A histidine on one helix of the target sat at the center of the binding site, surrounded by loops from both chains of an antibody Fv. The target was the B5 domain of the phenylalanine--tRNA ligase beta subunit from Nitrobacter winogradskyi. All structures and binding effects described here were computed, not measured, and may be mistaken.

Target sequence: PEDRVIDFPLSEIKRLAAIDVPLVEVRRILGHLGFMVAGSGPVVKVAIPTWRTDVQGKADLVEEIVRIVGVDKVPM

Starting design: VH: EVKLEESGGGLVQPGGSMKLSCVASGFTSNFPFMNWVRQSPEKGLEWVAEIDIGDDDDVTYYAESVKGRFTISSDKSKRSVYLQMNNLRAEDTGIYFCSLYKNGLQYWGQGTLVTVSS VL: QAVVTQESALTTSPGETVTLTCRSSTGALTNPLLANWVQEKPDHLFTGLIGGTSKRNPGVPARFSGSLIGDKAALTITGAQTDDEAIYFCALLLGTDWVFGGGTKLTVL

Here is the predicted structure of the unmutated complex.
């Protein structure tokens, strides 16, 4: 990989945001945001797009995921 | 150069079935998102289905208007995505486009016309 | 159930900056949107412009940029050209569904 790659434990989402998000949903959200996600275990590799200089670490990835999931979870 | 080519459209009566195909070429990465989107004068662009093509299993998503009637599937060896459409209705009439999405990049085919009419 | 709203038509002139917007009927809350932008030219020629809210497709001129402004996704054309005359659609990921707006017809005179 040529871009910056982060090892992303999926458990970080639960730890930092207290929600469970399945890998399928993580991959869909991050993929459409331009990230590349590789792997299928409890820790995946996430390649950070070069235009996302605001994403530096695991907590930033959790924030991106929660931002999208949170919109879906808003009560009607 | 990424190219997408849809086929399989045509005239069909309400209640009928039809299968659309999309052949993708010119990309080297695996695991794209593939979508069917349709366009009609009444509704404009309407997302129909998405397939997340994975190593083991594909994951599929459908618009509410087509759930239970339409099935998106893939054949990785042929670099093809399909849309099986059953119990077709007049409101399913439109131009059906295949689109490919990977790493922030979008590609669209030329469309195939589906007409559902008595 | 969610509706995505775009301006139906905008008119601009060559050299001007124009901003097209895209918002969700359910996106009035605090969070940003995941948006894609696509251009339609005759005859039903669709070209992907912006994915992941802000990423330009290869070959898309730098005058096109995507961003979020408040509760809206925005497509800005800085220095519009006559060949930018087209219909521009946005799509938002709302829950598990992609929802397209009605499209903005941009006229460049």
């Amino acid at each position: 990989p040529e871009d910056r790659v982060i090892d992303f434990p999926l458990s970080e989402i639960k730890r930092l945001a207290a929600i469970d998000v399945p890998l399928v949903e993580v991959r869909r959200i991050l993929g459409h945001l331009g990230f590349m996600v590789a792997g299928s275990g409890p820790v995946v590799k996430v390649a950070i797009p070069t235009w996302r200089t605001d994403v530096q670490g695991k907590a930033d990835l959790v924030e991106e995921i929660v931002r999208i999931v949170g919109v879906d979870k808003v009560p009607m | 150069e990424v190219k997408l080519e849809e086929s399989g459209g045509g005239l069909v009566q309400p209640g009928g079935s039809m299968k659309l195909s999309c052949v993708a070429s010119g990309f080297t990465s695996n695991f794209p998102f593939m979508n069917w989107v349709r366009q009609s004068p009444e509704k404009g662009l309407e997302w129909v289905a998405e397939i997340d093509i994975g190593d083991d299993d594909d994951v599929t998503y459908y618009a509410e208007s087509v759930k239970g009637r339409f099935t998106i599937s893939s054949d990785k060896s042929k670099r093809s995505v399909y849309l099986q459409m059953n119990n077709l209705r007049a409101e399913d009439t439109g131009i059906y486009f295949c689109s490919l999405y990977k790493n922030g990049l979008q590609y669209w085919g030329q469309g195939t016309l589906v007409t559902v009419s008595s | 159930q969610a509706v995505v709203t775009q301006e139906s038509a905008l008119t601009t002139s060559p050299g001007e900056t124009v901003t097209l917007t895209c918002r969700s009927s359910t996106g009035a809350l605090t969070n940003p949107l995941l948006a894609n932008w696509v251009q339609e030219k005759p005859d039903h020629l669709f070209t992907g412009l912006i994915g992941g809210t802000s990423k330009r497709n290869p070959g898309v001129p730098a005058r096109f940029s995507g961003s979020l402004i408040g509760d809206k996704a925005a497509l800005t054309i800085t220095g519009a050209q006559t060949d930018d005359e087209a219909i521009y659609f946005c799509a938002l990921l709302l829950g598990t569904d992609w929802v397209f707006g009605g499209g903005t017809k941009l006229t460049v005179l």

Numbering is sequential along each chain. Binder residues are marked VH or VL, and all others belong to the target. Each variant was made from the best design so far, termed the parent.

Initially, the central His32 was hydrogen-bonded to VH Glu50 and enclosed by VH Phe33, VH Tyr101, VL Leu34 and VL Trp98. One helical turn away, Arg28 formed a salt bridge with VH Glu50. Val24, Trp51 and Arg67 provided outlying contacts.

## Variant 1: VH E50Q

What VH E50Q produced was weaker predicted binding, and the parent was kept. The glutamate in CDR-H2 had engaged both Arg28 and His32, whereas the variant could not be placed reliably on the target. Glutamine can hydrogen-bond but cannot form a salt bridge, which suggests that the charge mattered.

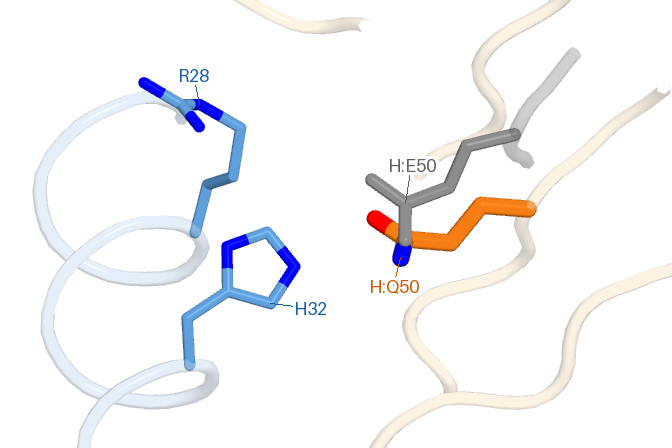
VH E50Q is shown with the old side chain in gray, the new one in orange, and target Arg28 and His32 in blue. Dashes in these pictures mark polar contacts in a single prediction; some don't hold up in repeat predictions, and the text doesn't count them.

## Variant 2: VL S54N

Relative to the parent, VL S54N made the modelled interaction neither stronger nor weaker, and it was not retained. The serine in CDR-L2 had only grazed Trp51, and asparagine found no lasting partner. Contacts gained elsewhere, from VL Asn31 to Arg67 and VL Leu93 to His32, brought no net benefit.

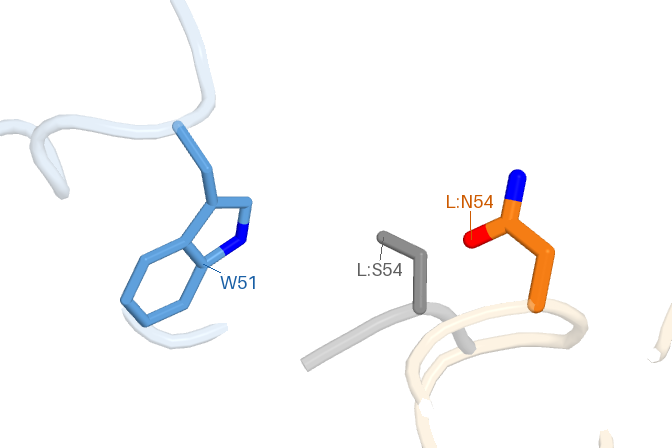
VL S54N is shown with target Trp51.

## Variant 3: VH G54Q + Y101I

VH G54Q + Y101I was predicted to benefit binding and became the parent. VH Gln54 hydrogen-bonded to the Arg27 backbone, where glycine had made no stable contact. In CDR-H3, VH Ile101 still packed against His32 but gave up the tyrosine's hydrogen bond to its backbone. VH Asp55 also gained a salt bridge with Arg27, and VL Leu93 reached Ile68. The new hold on Arg27 may have helped, although neither substitution was tested alone.

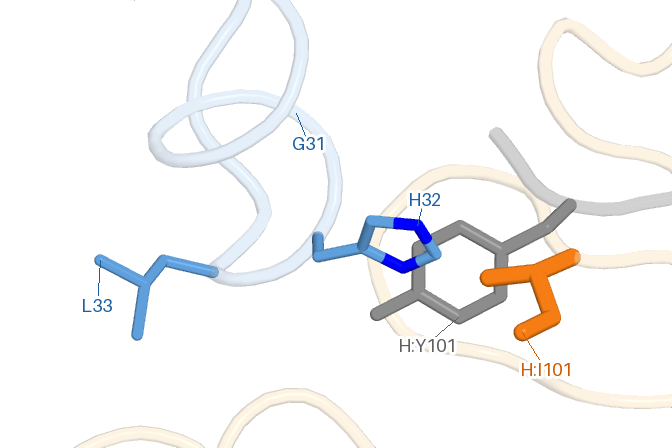
VH Y101I is shown with target Gly31, His32 and Leu33.

## Variant 4: VH K102Y + VH G104F + VL K55R

VH K102Y + VH G104F + VL K55R gave weaker computed binding and was discarded. In the parent, VH Lys102 had no persistent contact, VH Gly104 skimmed Gly31, His32 and Gly34, and VL Lys55 rested on Trp51. No dependable binding mode emerged for the variant. A phenyl ring in place of glycine may have crowded the helix, but the cause was not isolated.

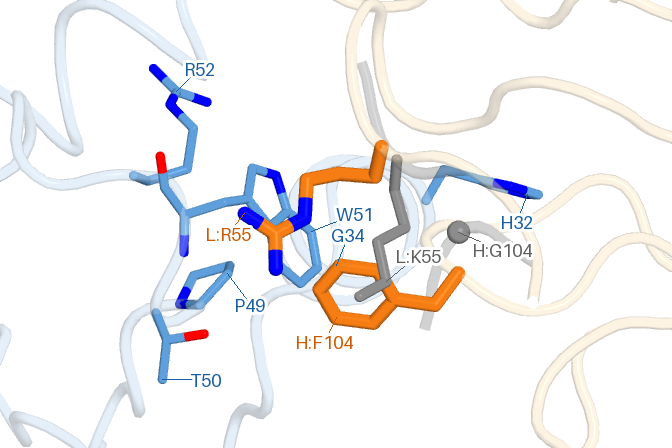
VH G104F + VL K55R is laid onto the parent's pose, with target residues including His32, Gly34 and Trp51.

## Variant 5: VH F33L

VH F33L made the predicted interaction weaker, so the phenylalanine stayed. Its ring, in CDR-H1, had lain across Arg28, Gly31 and His32, and with leucine the complex became uncertain. A flat ring probably covers the helix surface exposed at Gly31 better than a smaller, branched side chain.

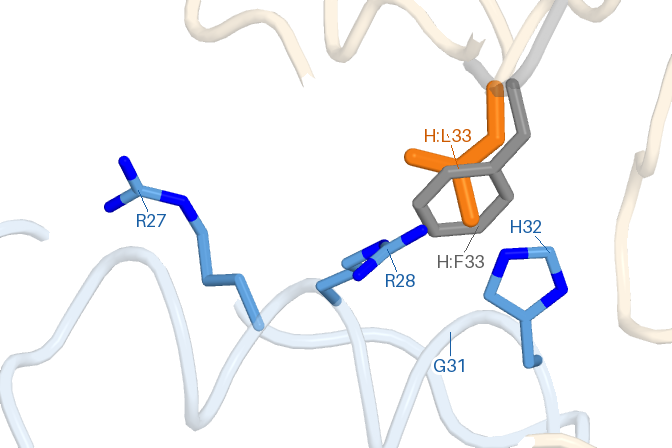
VH F33L is shown with target Arg27, Arg28, Gly31 and His32.

## Variant 6: VH Q54S + VH D55T + VL T30V

VH Q54S + VH D55T + VL T30V was computed to be neutral for binding and was not adopted. The hydrogen bond and salt bridge to Arg27 disappeared, VL Val30 merely brushed Gly70 where threonine had packed against Val71, and VL Leu93 left Ile68. The contacts did not explain why these losses were tolerated, which cautions against crediting Arg27 for the earlier gain.

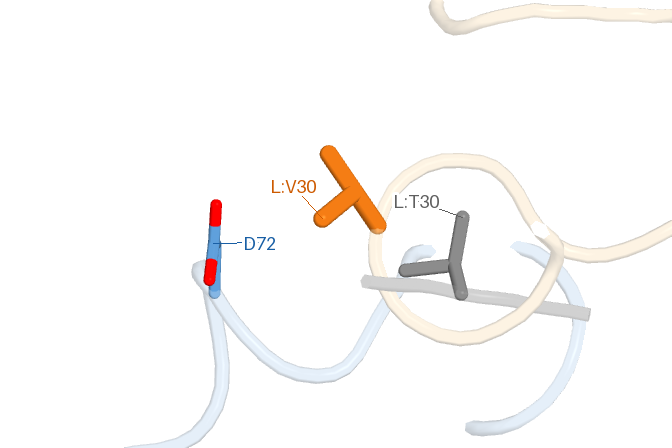
VL T30V is shown with target Asp72, with the parent laid onto the new pose.

## Variant 7: VL L34Y

What VL L34Y produced was essentially unaltered predicted binding, and the parent stood. The leucine in CDR-L1 had contacted target His32, Leu33 and Ile68. In a shifted pose, tyrosine kept target Leu33 and hydrogen-bonded to Glu64, while VL Leu93 met His32. The new contacts apparently offset the lost packing.

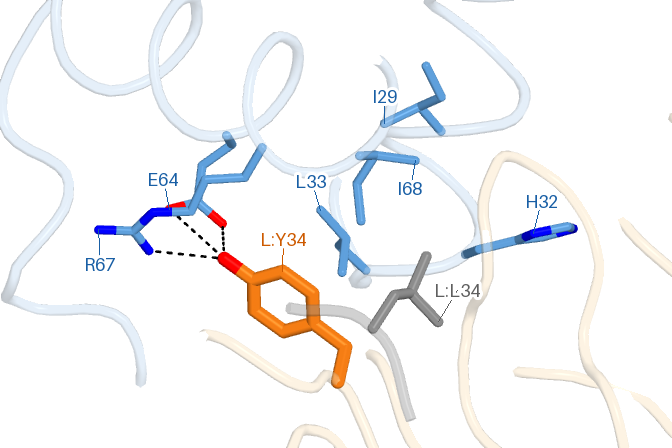
VL L34Y is shown with target residues including His32, Leu33, Glu64 and Ile68.

## Variant 8: VH I101Q + VL W98Q

Compared with the parent, VH I101Q + VL W98Q weakened the modelled interaction and was dropped. Both original side chains had packed against His32, and the variant had no well-defined position on the target. Flexible, polar glutamines presumably enclosed the imidazole ring poorly, although their separate effects were unknown.

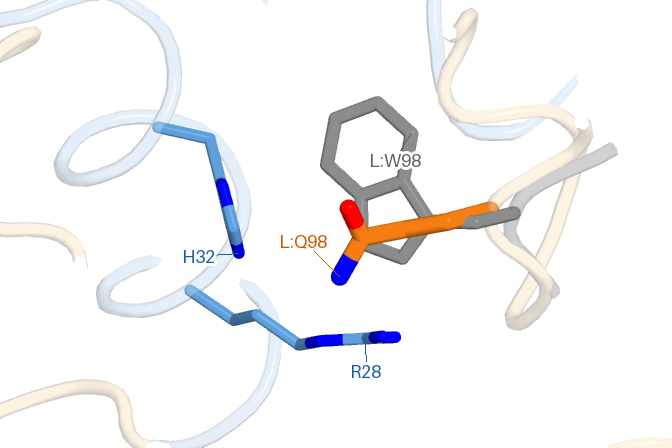
VL W98Q is shown with target Arg28 and His32.

## Variant 9: VH N103R

VH N103R was predicted to be strongly beneficial and was carried forward. The asparagine in CDR-H3 had only approached Gly34, Met36 and Trp51. Arginine formed a salt bridge with Asp3, hydrogen-bonded to the Gly34 backbone and packed along Gly34 and Met36. Its length and terminal charge likely let it cover nonpolar surface while reaching the acid, outweighing the lost contact between VL Leu93 and Ile68.

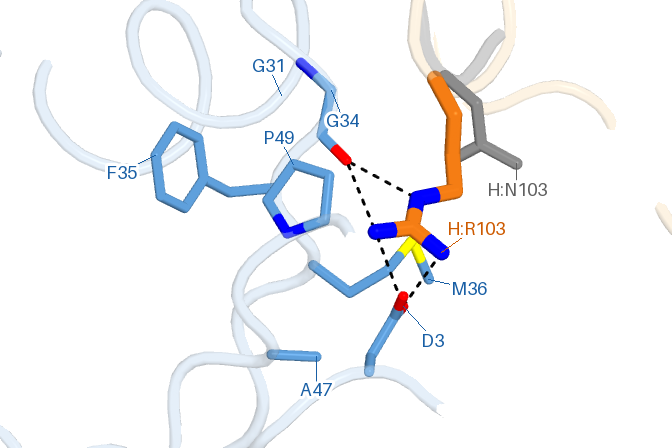
VH N103R is shown with target residues including Asp3, Gly34 and Met36.

## Variant 10: VL P32A

VL P32A produced tighter computed binding and gave the next parent. The proline no longer held a steady contact, and alanine only grazed Arg67 and Ile68. However, the flanking VL Asn31 and VL Leu33 gained backbone hydrogen bonds with Arg67, the latter in place of packing. Removing the proline ring may have freed CDR-L1 to present its backbone more favorably.

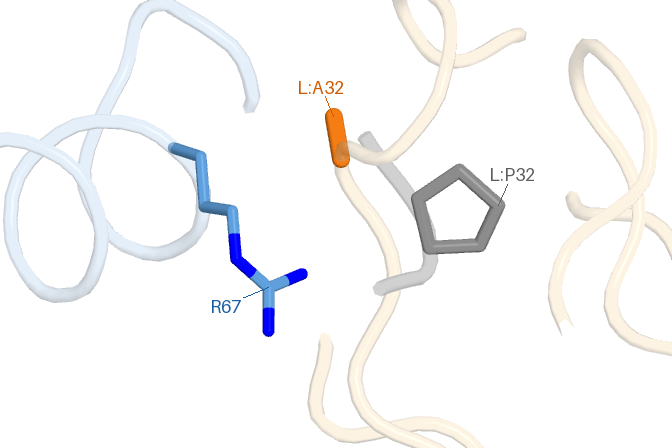
VL P32A is shown with target Arg67, with the parent laid onto the new pose.

## Variant 11: VL K55Y

VL K55Y made the predicted interaction much weaker and was rejected. Lysine and tyrosine both packed against Trp51, so the contacts did not account for the large loss. One possibility is that lysine's positive charge interacted favorably with the indole ring.

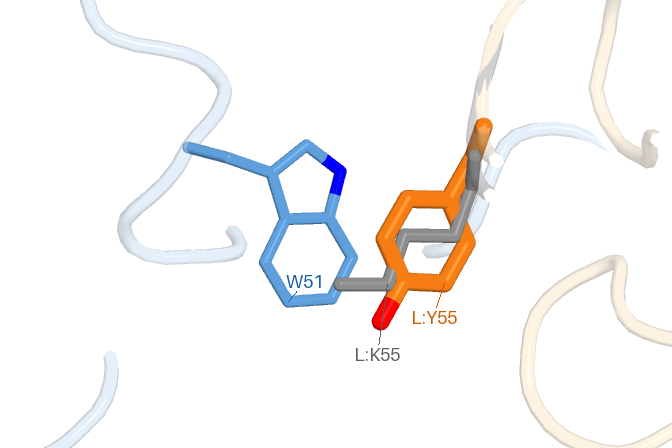
VL K55Y is shown with target Trp51.

## Variant 12: VH G104A + VL L33F

VH G104A + VL L33F was modelled as highly detrimental to binding, leaving the parent in place. VH Ala104 lightly touched target Leu33, Gly34 and Trp51 in addition to Gly31 and His32. VL Phe33 packed against Arg67, but the CDR-L1 backbone hydrogen bonds to that residue were lost, as was packing between VH Gln54 and Arg27. Either crowding by the added methyl group or disturbance of CDR-L1 could have been responsible.

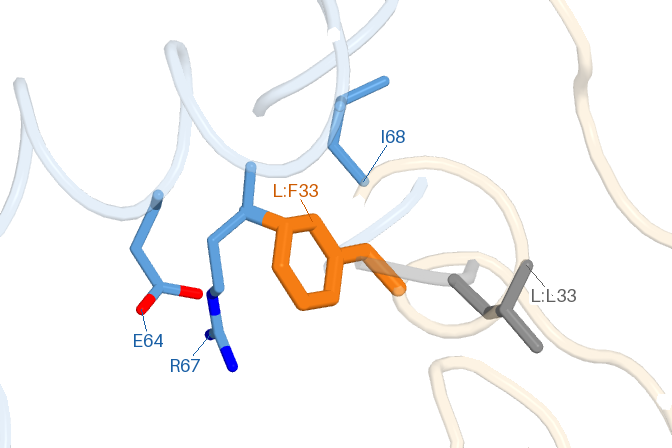
VL L33F is shown with target Glu64, Arg67 and Ile68.

## Variant 13: VL N31T + L34I

VL N31T + L34I yielded about the same predicted binding and was not kept. VL Thr31 lost the backbone hydrogen bond with Arg67, while VL Ile34 added Ile68 to the existing packing against target His32 and Leu33. The loss and gain may have cancelled.

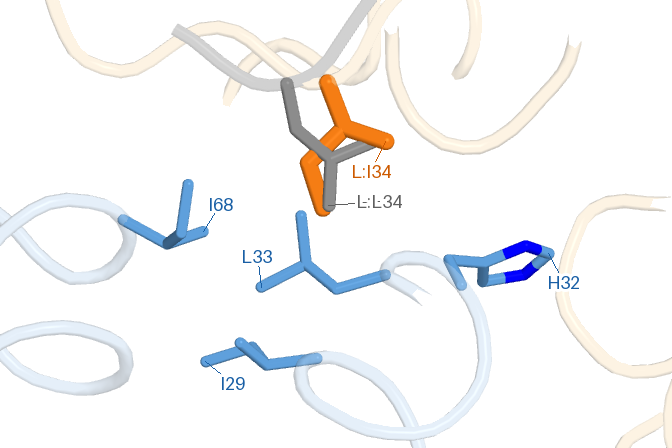
VL L34I is shown with target Ile29, His32, Leu33 and Ile68.

## Variant 14: VH V59E + VL N31Y

Relative to the parent, VH V59E + VL N31Y made the computed interaction weaker and was set aside. VH Glu59 contacted Val24 as valine had, but placed a charge beside a nonpolar side chain. VL Tyr31 lost the backbone hydrogen bond and scarcely reached Arg67. Either change could have contributed.

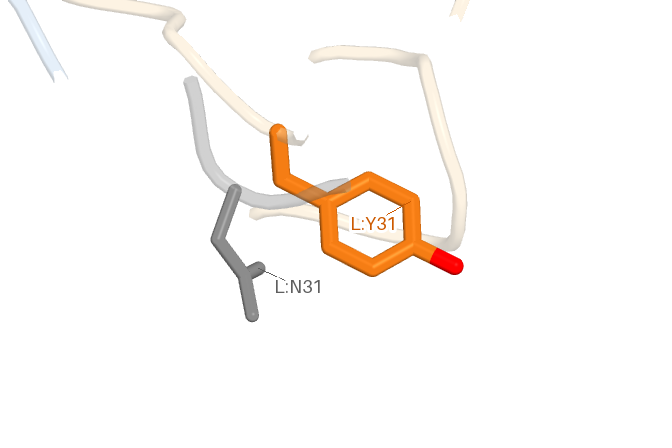
VL N31Y is shown, with no target residue near enough to be drawn.

## Variant 15: VH D52M + VL L33F + VL L34I

VH D52M + VL L33F + VL L34I was predicted to favor binding and replaced the parent. Where aspartate had only brushed Val24 and Arg28, VH Met52 packed against Val24, Arg27 and Arg28. VL Ile34 extended its packing to Ile29 and Ile68, and VL Phe33 preserved the backbone hydrogen bond with Arg67. Elsewhere, VH Gln54 gained a hydrogen bond to Arg27 and VL Asn31 packed against Arg67.

Broader nonpolar packing plausibly helped, although no single substitution could be credited. Tolerance of VL L33F here pointed to VH G104A as the likelier liability in variant 12.

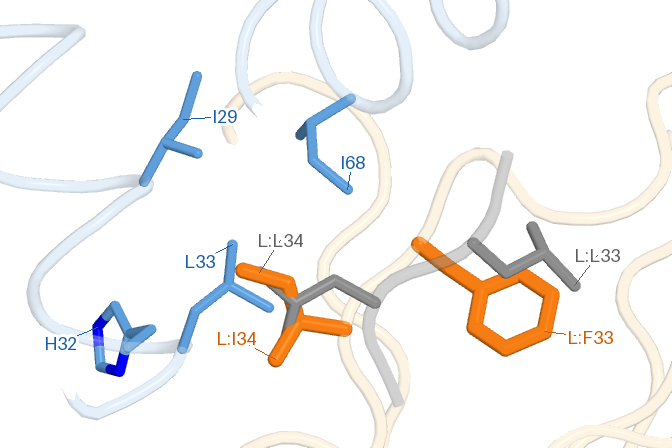
VL L33F + L34I is shown with target Ile29, His32, Leu33 and Ile68.

## Variant 16: VH R103P + VL I34L + VL K55R

What VH R103P + VL I34L + VL K55R produced was far weaker modelled binding, and the parent was retained. VH Pro103 packed against target His32, Leu33, Gly34 and Trp51 but lacked the arginine's bonds to Asp3 and Gly34. VL Leu34 lost Ile29, while VL Arg55 stayed on Trp51. The pose shifted, bringing VL Thr30 onto Arg67 but removing packing by VH Gln54 and VH Ile101 and the VL Asn31 hydrogen bond. Given variant 9, losing VH Arg103 was probably a major cause.

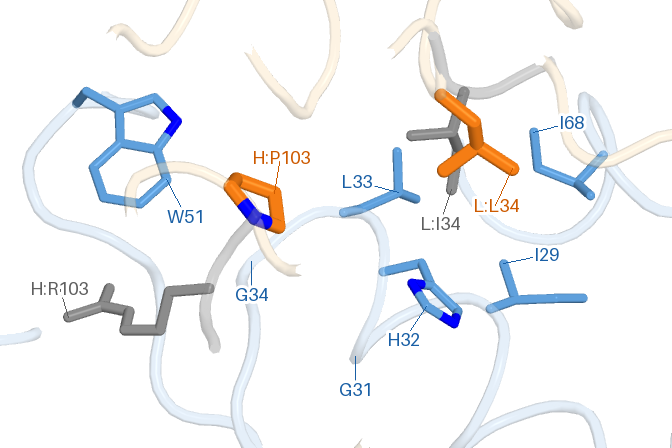
VH R103P + VL I34L is shown with target residues including Ile29, His32, Gly34 and Trp51, with the parent laid onto the new pose.

## Variant 17: VL L93R

VL L93R made the predicted interaction weaker and was not adopted. The arginine in CDR-L3 kept the leucine's packing against His32, hydrogen-bonded to it and formed a salt bridge with Glu25. However, it lay close to the positively charged Arg28, and packing was lost from VH Gln54 to Arg27, VH Ile101 to His32 and VL Ile34 to Ile29. Repulsion and looser packing seemingly outweighed the new bonds.

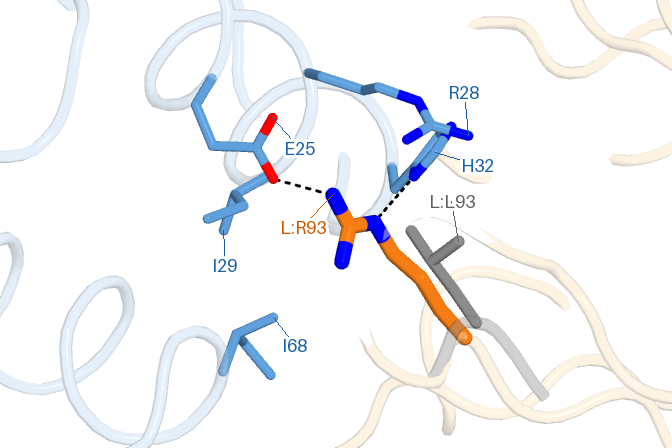
VL L93R is shown with target residues including Glu25, Arg28 and His32.

## Final design and site preferences

The best design was variant 15, carrying VH D52M + G54Q + Y101I + N103R and VL P32A + L33F + L34I. It was predicted to bind far better than the starting design, and its interface was modelled with confidence.

Final design: VH: EVKLEESGGGLVQPGGSMKLSCVASGFTSNFPFMNWVRQSPEKGLEWVAEIMIQDDDDVTYYAESVKGRFTISSDKSKRSVYLQMNNLRAEDTGIYFCSLIKRGLQYWGQGTLVTVSS VL: QAVVTQESALTTSPGETVTLTCRSSTGALTNAFIANWVQEKPDHLFTGLIGGTSKRNPGVPARFSGSLIGDKAALTITGAQTDDEAIYFCALLLGTDWVFGGGTKLTVL

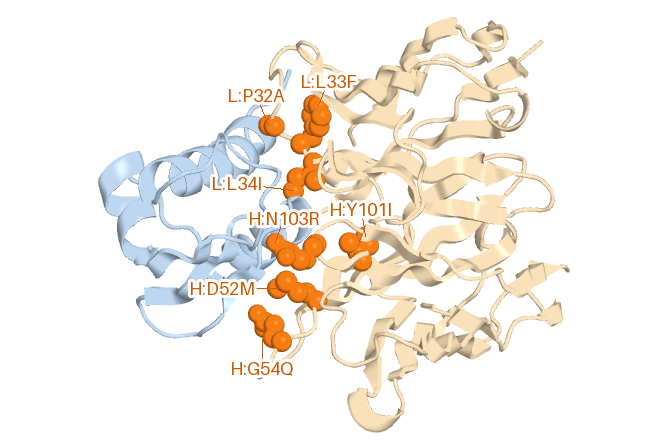
The final complex is shown with the target in pale blue, the binder in pale orange and side chains that differ from the start as orange spheres.

At the center of the site, the predictions favored an acid at VH 50 to pair with Arg28, an aromatic ring at VH 33, and nonpolar side chains around His32 at VH 101, VL 34, VL 93 and VL 98. Further out, they favored arginine at VH 103 to reach Asp3, lysine at VL 55 against Trp51, and alanine over proline at VL 32, with the neighboring backbone bonded to Arg67. The best design also covered Val24 with nonpolar residues at VH 52 and VH 59.

The predictions argued against neutralizing VH Glu50, replacing the side chains around His32 with glutamine, introducing tyrosine at VL 55, or placing positive charge beside Arg28. Enlarging VH Gly104 also appeared unfavorable, although it was tested only alongside other substitutions.